The target is a CoA-binding domain-containing protein from Erysipelotrichales.

Target sequence: MNPKDILNKYYHFAVIGVSPNKEKFGYKIYQRLKERGYDTYGVSPLYDKVDNNLLYSSLEEIENPIDVVVFVTKKEHAYDYVDEMTGLGIHYAWMQPHTYDNELLEYMKSVGITPILACILVETS

Starting antibody Fv, numbered sequentially along each chain: VH: QVQLVQSGAEVKKPGASVKVSCKASGYTFLDYGMHWVRQAPGQGLEWMGYIVPDDGITKYNEKFKGKATMTSDTSASTAYMELSSLRSDDTAVYYCARGKGWRGNLLAYWGQGTTVTVSS VL: DIVMTQSPSTLSASVGDRVTITCKASQSIRSRLAWYQQKPGKAPKLLISDASSLQSGVPSRFSGSGSGTEFTLTISSLQPDDFATYFCQQTFSRLLTFGQGTKLEIK

Folding the sequences together gives this model.
Amino acid sequence: MNPKDILNKYYHFAVIGVSPNKEKFGYKIYQRLKERGYDTYGVSPLYDKVDNNLLYSSLEEIENPIDVVVFVTKKEHAYDYVDEMTGLGIHYAWMQPHTYDNELLEYMKSVGITPILACILVETS
Amino acid sequence: QVQLVQSGAEVKKPGASVKVSCKASGYTFLDYGMHWVRQAPGQGLEWMGYIVPDDGITKYNEKFKGKATMTSDTSASTAYMELSSLRSDDTAVYYCARGKGWRGNLLAYWGQGTTVTVSS
Amino acid sequence: DIVMTQSPSTLSASVGDRVTITCKASQSIRSRLAWYQQKPGKAPKLLISDASSLQSGVPSRFSGSGSGTEFTLTISSLQPDDFATYFCQQTFSRLLTFGQGTKLEIK
């Protein structure tokens, strides 16, 4: 499924790797999705909030439905979120540039998760 | 191999302050938060808070706000926890700890602990 | 805060015994529970994550179970090396909380 189809079809997004540092992509991706009207939840193991929006410590902490998980973190950090996705029945992983390698992508596919390799900033420009 | 090496035991009088260090090695210091956990004599484990070395942002357990100050020196890969206005009930072992991978809440790596004794 | 309550506080047992330690959370934490072992003068050691996942190098006689609010740690055949204090911890929230501990003593 191409990136534009995902953005046109789905409305509930979780962003992994959100940071309060406005120069980092985790911040920029989170804000862009909110600006475009998506129902956007930020996830961080460390930060409590960004621009007065609460950040969740895990995907499981989010009580609302999630359609797509956006990865803005190092590939080494992705595996446990992928495992959360399988337990929650979330099937789409949007992988920002430099967040994956072939091993991670093969793992995702092996557990029923479809990776979308694109940049949110590009696709929503 | 991840290692956390803490500073040595301290004996202090009430009203003093103490600064405990935790030197990290075997991983990229800026990529992970550093937690502090205390254990009073004969007591359980009590989470004090953490610092994010990359930007210095902290989260404290409300019980320790105003008592503990967490800082880091990224050039030395070292986290610090300072206790102010020490009282006898601050006597405890203080641990630094790091999460497993991205799981900041799952404390897989621990320092050896620093005993702080507060007595008049 | 998510309150974690362990029982028993102290458990006396003999080598070869099967022992069970329980941990109750004040609210659902799903399967976000860790177990730690601590020996005198040493830092805690992570044994189990996600209620039931054994960490690398942990003997198979250790097992964990539970979800929601109630969790157990079981040692199927107690060995001399297992006499220690055990703590549960919820890993659901960034505000970390531990159970008060269970001291496992030789009978």

All structures and outcomes here are computed predictions, not measurements.

## Variant 1

The VH V52T, VL F92P and VL R94H variant shows reduced predicted binding compared with the starting design. Before the edits, VH Val52 rests against target Leu46 and Tyr47, while VL Phe92 contacts target Ser57 and Glu61. VL Arg94 hydrogen-bonds to the target backbone at Ser44, Tyr47, Leu55 and Tyr56 and forms a salt bridge with target Asp48. The variant cannot be placed reliably, so its contacts are unknown and no single edit can be blamed. None is kept.

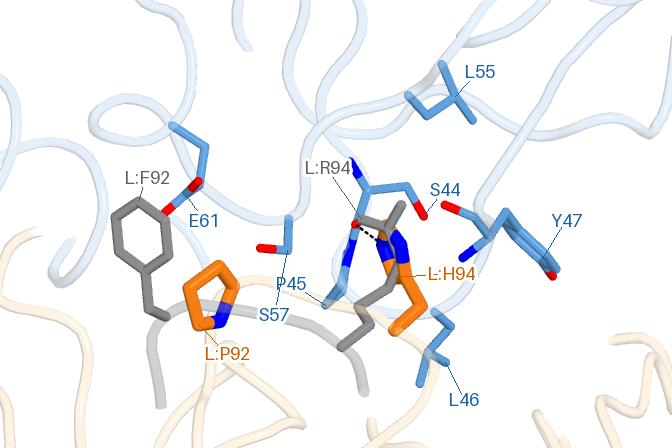
VL R94H and F92P near target Ser44, Tyr47, Ser57 and Glu61, with old side chains gray, new ones orange and target residues blue. The close-ups each come from a single predicted structure, whose polar contacts are dashed; the text counts only contacts that most of the models share.

## Variant 2

With VL R94T present, the binder's hold on the target is predicted to loosen. The new binding geometry is uncertain, but threonine is short and neutral. It probably cannot reach the target backbone groups that arginine engages, and it offers no charge to target Asp48. The starting design stands.

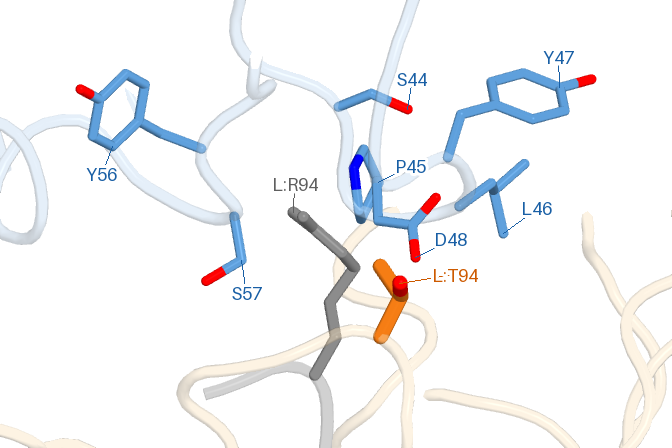
VL R94T beside target Ser44, Tyr47, Asp48 and Tyr56.

## Variant 3

The predicted binding outcome for VL R30K with VL R32Y, compared with the starting design, is a loss. VL Arg30 lies against target Glu60, and VL Arg32 forms salt bridges with target Glu60 and Glu84. Lysine preserves the positive charge whereas tyrosine removes it, making R32Y the likelier cause, although no dependable structure confirms this. Both edits are dropped.

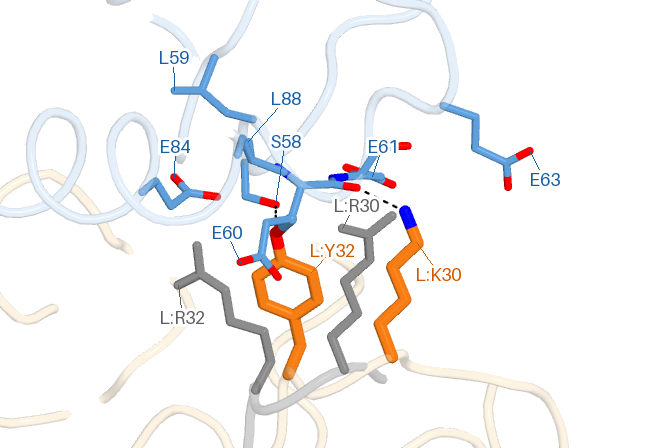
VL R32Y and R30K near target Glu60, Glu61, Glu63 and Glu84.

## Variant 4

Consider VH D31T. Relative to the starting design, predicted affinity is lowered. VH Asp31 forms a salt bridge with target Lys74, which neutral threonine cannot reproduce. That plausibly explains the loss, though the variant's placement is unresolved. Aspartate stays.

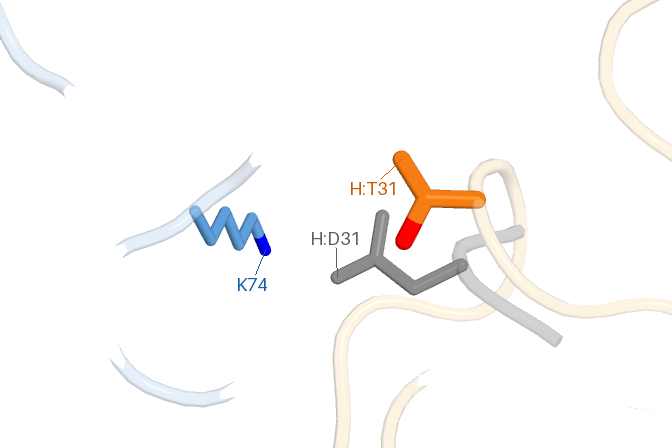
VH D31T beside target Lys74.

## Variant 5

Following VH G33A, VH G104I and VL R32D, the complex is predicted to be less stable. VH Gly33 and Gly104 only graze target Leu46 and Pro45, respectively, and the new contacts cannot be assigned. Aspartate at VL 32 could repel target Glu60 and Glu84, while replacing either glycine could disturb its loop. These effects cannot be separated, and the edits are discarded.

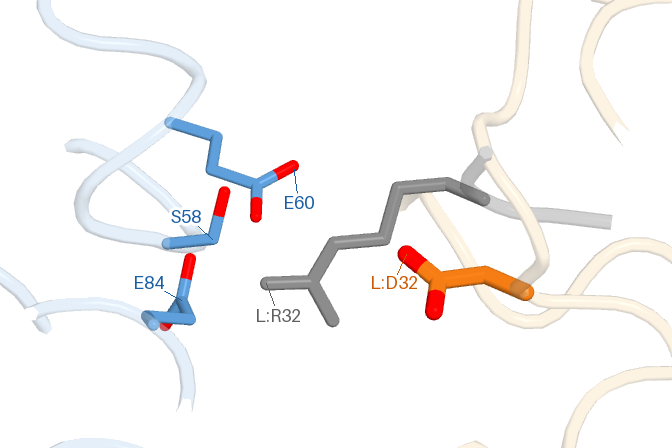
VL R32D near target Ser58, Glu60 and Glu84.

## Variant 6

The VH D54E variant shows improved predicted binding. Both aspartate and glutamate form a salt bridge with target Lys24, so the type of contact is unchanged. Glutamate's extra methylene may let the charges meet with less strain. This variant becomes the best design so far.

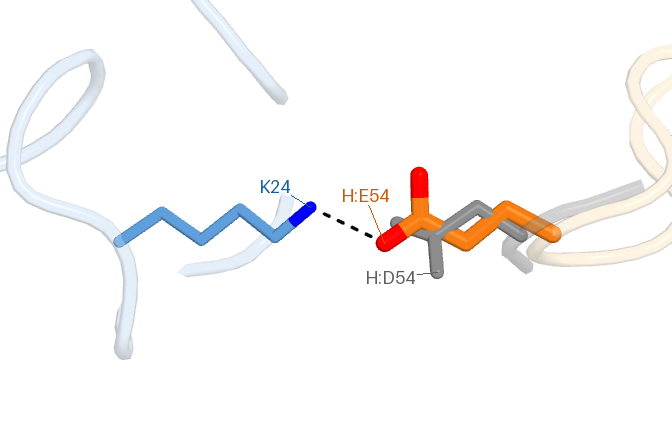
VH D54E beside target Lys24.

## Variant 7

With VH E54D, VL F92R and VL S93N present, the binder's hold is expected to loosen. VH 54 still pairs with target Lys24, VL 92 still contacts target Ser57 and Glu61, and VL 93 remains peripheral. VH Trp102 even gains a hydrogen bond to target Tyr81. The contacts do not explain the loss, but undoing the edit of variant 6 probably contributes. Nothing is carried forward.

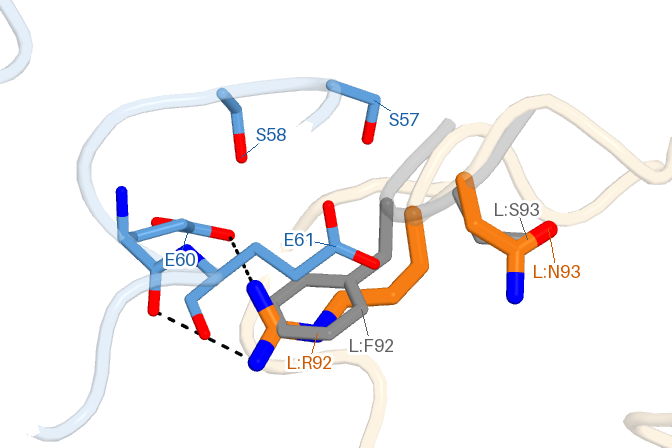
VL F92R and S93N near target Ser57, Ser58, Glu60 and Glu61.

## Variant 8

The predicted binding outcome for VH G104L, VL F92S and VL R94T, against the best design so far, is a large loss. The edits add bulk near target Pro45 and Leu46, remove the ring lying against target Glu61, and take away the arginine that binds the target backbone. No trustworthy complex emerges. R94T is unfavorable alone and probably accounts for part of the drop. All three are set aside.

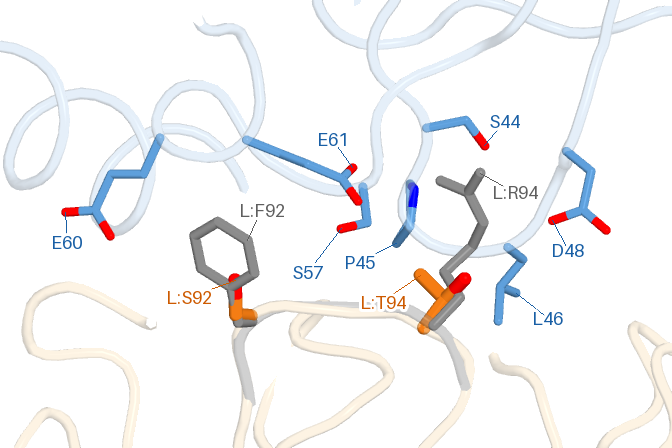
VL R94T and F92S, overlaid on the earlier design's pose, near target Ser44, Asp48, Ser57 and Glu61.

## Variant 9

Consider VH W102Y with VL R30I. Relative to the best design so far, computed affinity is lowered. VH Trp102 contacts target Pro45, Thr73, His77 and Tyr81, whereas the smaller tyrosine reaches only the helical His77 and Tyr81. VL Ile30 still touches target Glu60 but lacks arginine's hydrogen bond to its backbone. VH Arg103 also loses a salt bridge with target Asp80. Either edit could be responsible, and neither is kept.

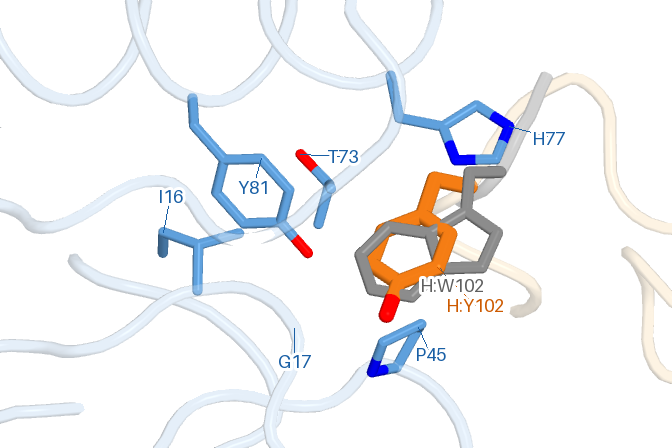
VH W102Y among target Pro45, Thr73, His77 and Tyr81.

## Variant 10

Following VH D31Q, VH D55K and VL F92Y, the modelled complex is much less stable. The edits remove the charge that pairs with target Lys74, reverse the charge of a residue hydrogen-bonded to target Tyr47, and add a hydroxyl near target Glu61. Losing both aspartates is a plausible cause, but the structure is too uncertain to tell. The edits are dropped.

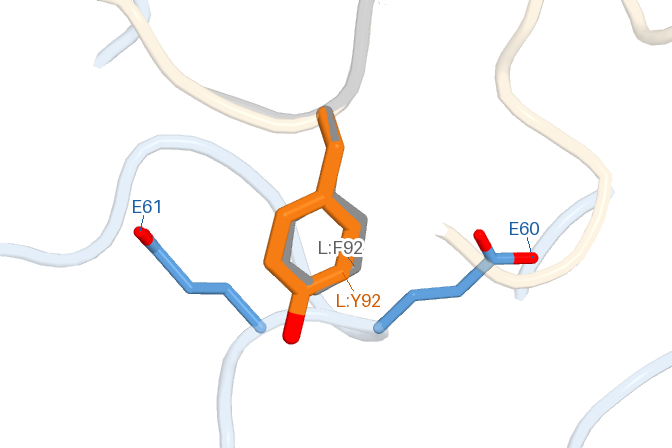
VL F92Y, overlaid on the earlier design's pose, near target Glu60 and Glu61.

## Variant 11

The VL R94T variant, now on the design carrying VH Glu54, shows greatly reduced predicted binding. Besides its hydrogen bonds and salt bridge, VL Arg94 lies along target Pro45, Leu46 and Ser57. Threonine again yields no well-defined complex, suggesting that the gain at VH 54 cannot make up for this arginine, which stays.

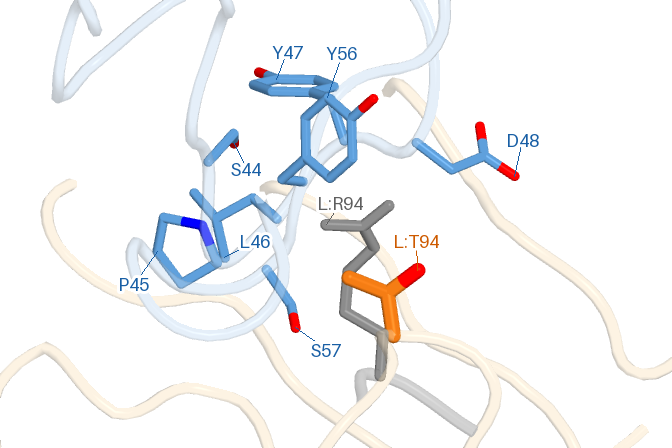
VL R94T near target Pro45, Leu46, Asp48 and Ser57.

## Variant 12

With VH R103D and VL F92S present, the binder's hold is predicted to loosen sharply. VH Arg103 forms a salt bridge with target Asp80, so an aspartate here could bring like charges together. Serine at VL 92 also removes the aromatic surface next to target Glu61. With the binder's position in doubt, both explanations remain tentative. Neither edit is retained.

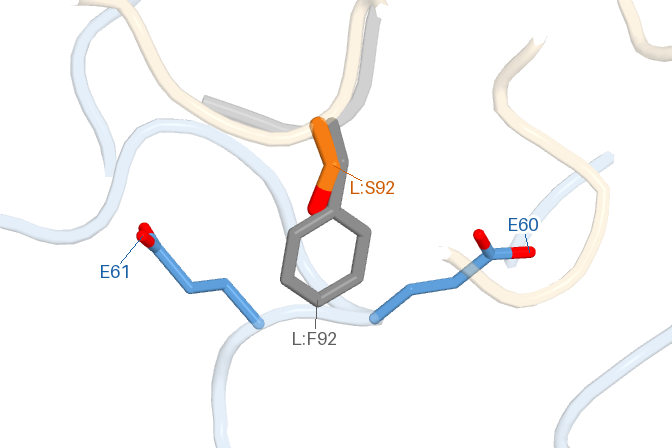
VL F92S, overlaid on the earlier design's pose, beside target Glu60 and Glu61.

## Variant 13

The predicted binding outcome for VH I57V with VL S93T, against the best design so far, is a gain. Valine keeps isoleucine's contact with target Tyr47, and threonine, like serine, only brushes target Ser57 and Glu61. The salt bridge between VH Arg103 and target Asp80 disappears, which suggests it is dispensable. The contacts do not account for the gain, and both edits are carried forward together.

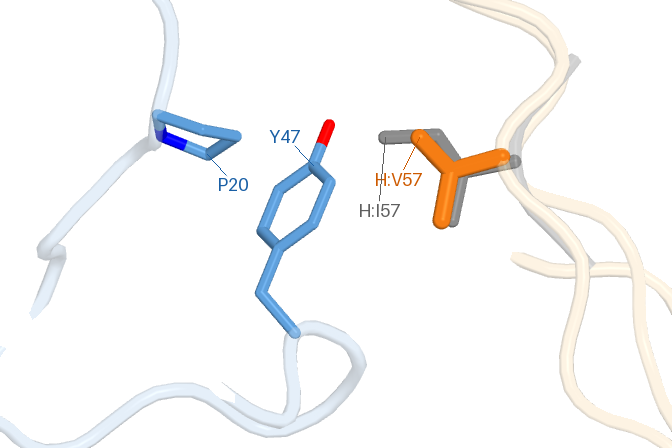
VH I57V near target Pro20 and Tyr47.

## Variant 14

Consider VL R32Y. Relative to the best design so far, predicted affinity is greatly lowered. VL Arg32 bridges target Glu60 and Glu84, both in helices. Although the new arrangement is unclear, a neutral ring cannot replace those salt bridges. This supports the suspicion from variant 3 that the site needs positive charge. Arginine is retained.

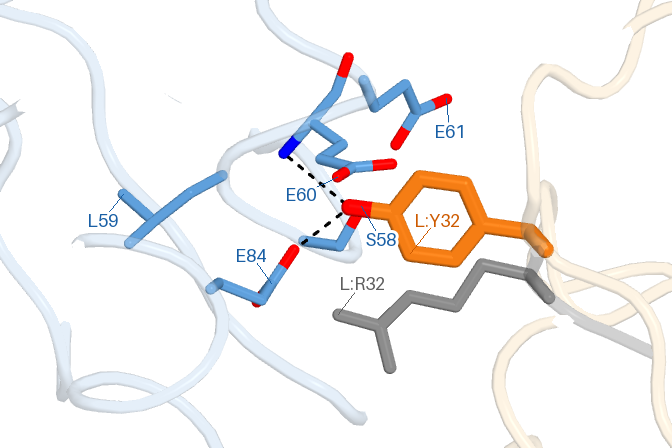
VL R32Y near target Ser58, Glu60 and Glu84.

## Variant 15

Following VL R94S, the complex is predicted to be far less stable. In the best design so far, VL Arg94 hydrogen-bonds to the backbone of target Ser44, Leu55 and Tyr56 and pairs with target Asp48. Serine, like threonine, leaves the binding mode unresolved. A small hydroxyl side chain apparently lacks the necessary reach and charge, and the edit is discarded.

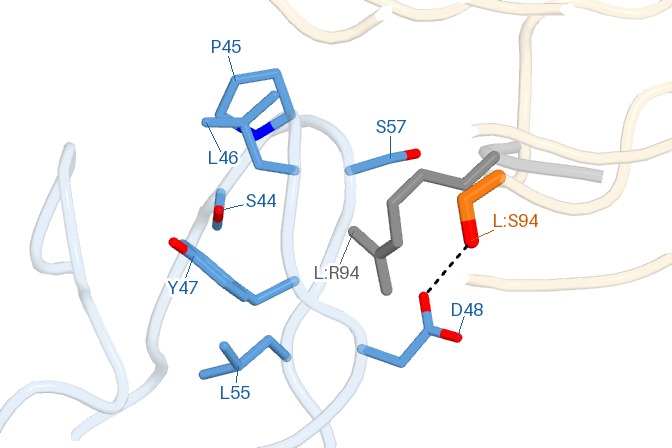
VL R94S near target Ser44, Asp48, Leu55 and Ser57.

## Variant 16

The VH L30T, VH G104P and VL R30K variant shows improved predicted binding. VH Pro104 settles against target Pro45, which glycine only skims. VL Lys30 hydrogen-bonds to the backbone of target Glu60, replacing arginine's packing contact, while VH 30 has no consistent target contact before or after.

Elsewhere, VH Asn105 gains a hydrogen bond to target Ser57 and VL Phe92 gains contact with target Glu60, while VL Arg94 loses its packing against target Pro45, Leu46 and Tyr47. Proline may hold CDR-H3 in a useful shape, but no edit is isolated. All three are carried forward.

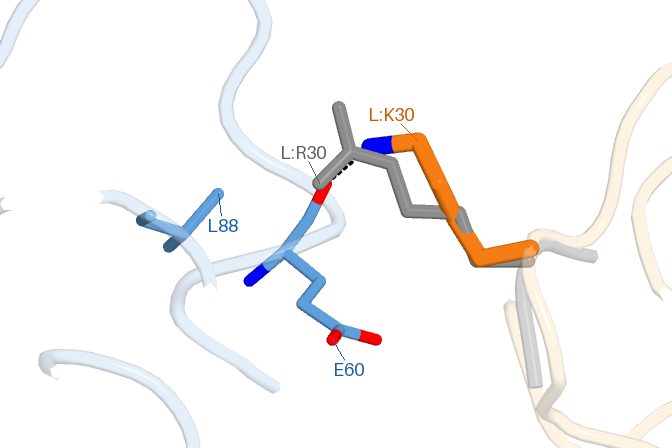
VL R30K near target Glu60 and Leu88.

## Variant 17

With VH V52L present, the binder's hold is expected to loosen sharply. Leucine contacts target Leu46 and Tyr47 just as valine does, so the contacts offer no explanation. The longer side chain may fit poorly against this target loop or displace its CDR-H2 neighbors. Valine stays.

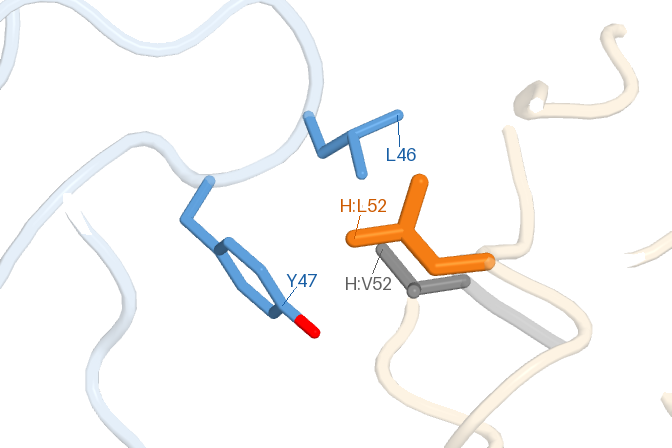
VH V52L beside target Leu46 and Tyr47.

## Overall result

Variant 16 is the best design overall, with far better predicted binding than the start and a confidently modelled interface. It carries VH L30T, D54E, I57V and G104P, and VL R30K and S93T.

Final sequence: VH: QVQLVQSGAEVKKPGASVKVSCKASGYTFTDYGMHWVRQAPGQGLEWMGYIVPEDGVTKYNEKFKGKATMTSDTSASTAYMELSSLRSDDTAVYYCARGKGWRPNLLAYWGQGTTVTVSS VL: DIVMTQSPSTLSASVGDRVTITCKASQSIKSRLAWYQQKPGKAPKLLISDASSLQSGVPSRFSGSGSGTEFTLTISSLQPDDFATYFCQQTFTRLLTFGQGTKLEIK

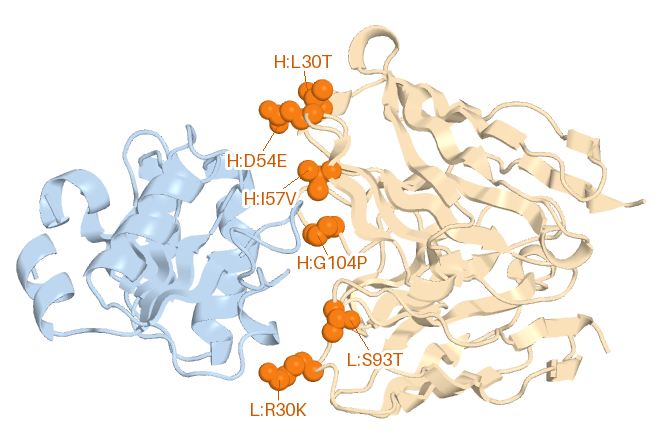
The final complex, with the target pale blue, the binder pale orange and side chains that differ from the start as orange spheres.

The predictions favor arginine at VL 94, bonding to the target backbone at Ser44, Tyr47, Leu55 and Tyr56, and at VL 32, pairing with target Glu60 and Glu84. They favor acidic residues opposite the target's lysines: VH Asp31 for Lys74, and glutamate over aspartate at VH 54 for Lys24. Compact valine is preferred to leucine at VH 52, against target Leu46 and Tyr47. Single edits support each of these choices.

Evidence from combined edits is less direct. It favors VH Trp102 against target His77 and Tyr81, VL Phe92 against target Glu60 and Glu61, VH Asp55 and Val57 at target Tyr47, and VH Pro104 at target Pro45.

The clearest changes to avoid are small neutral residues at VL 94, loss of charge at VL 32 or VH 31, and leucine at VH 52. Charge reversals at VH 55 or 103, and leucine or isoleucine at VH 104, also warrant caution, although they appear only within combinations predicted to weaken binding.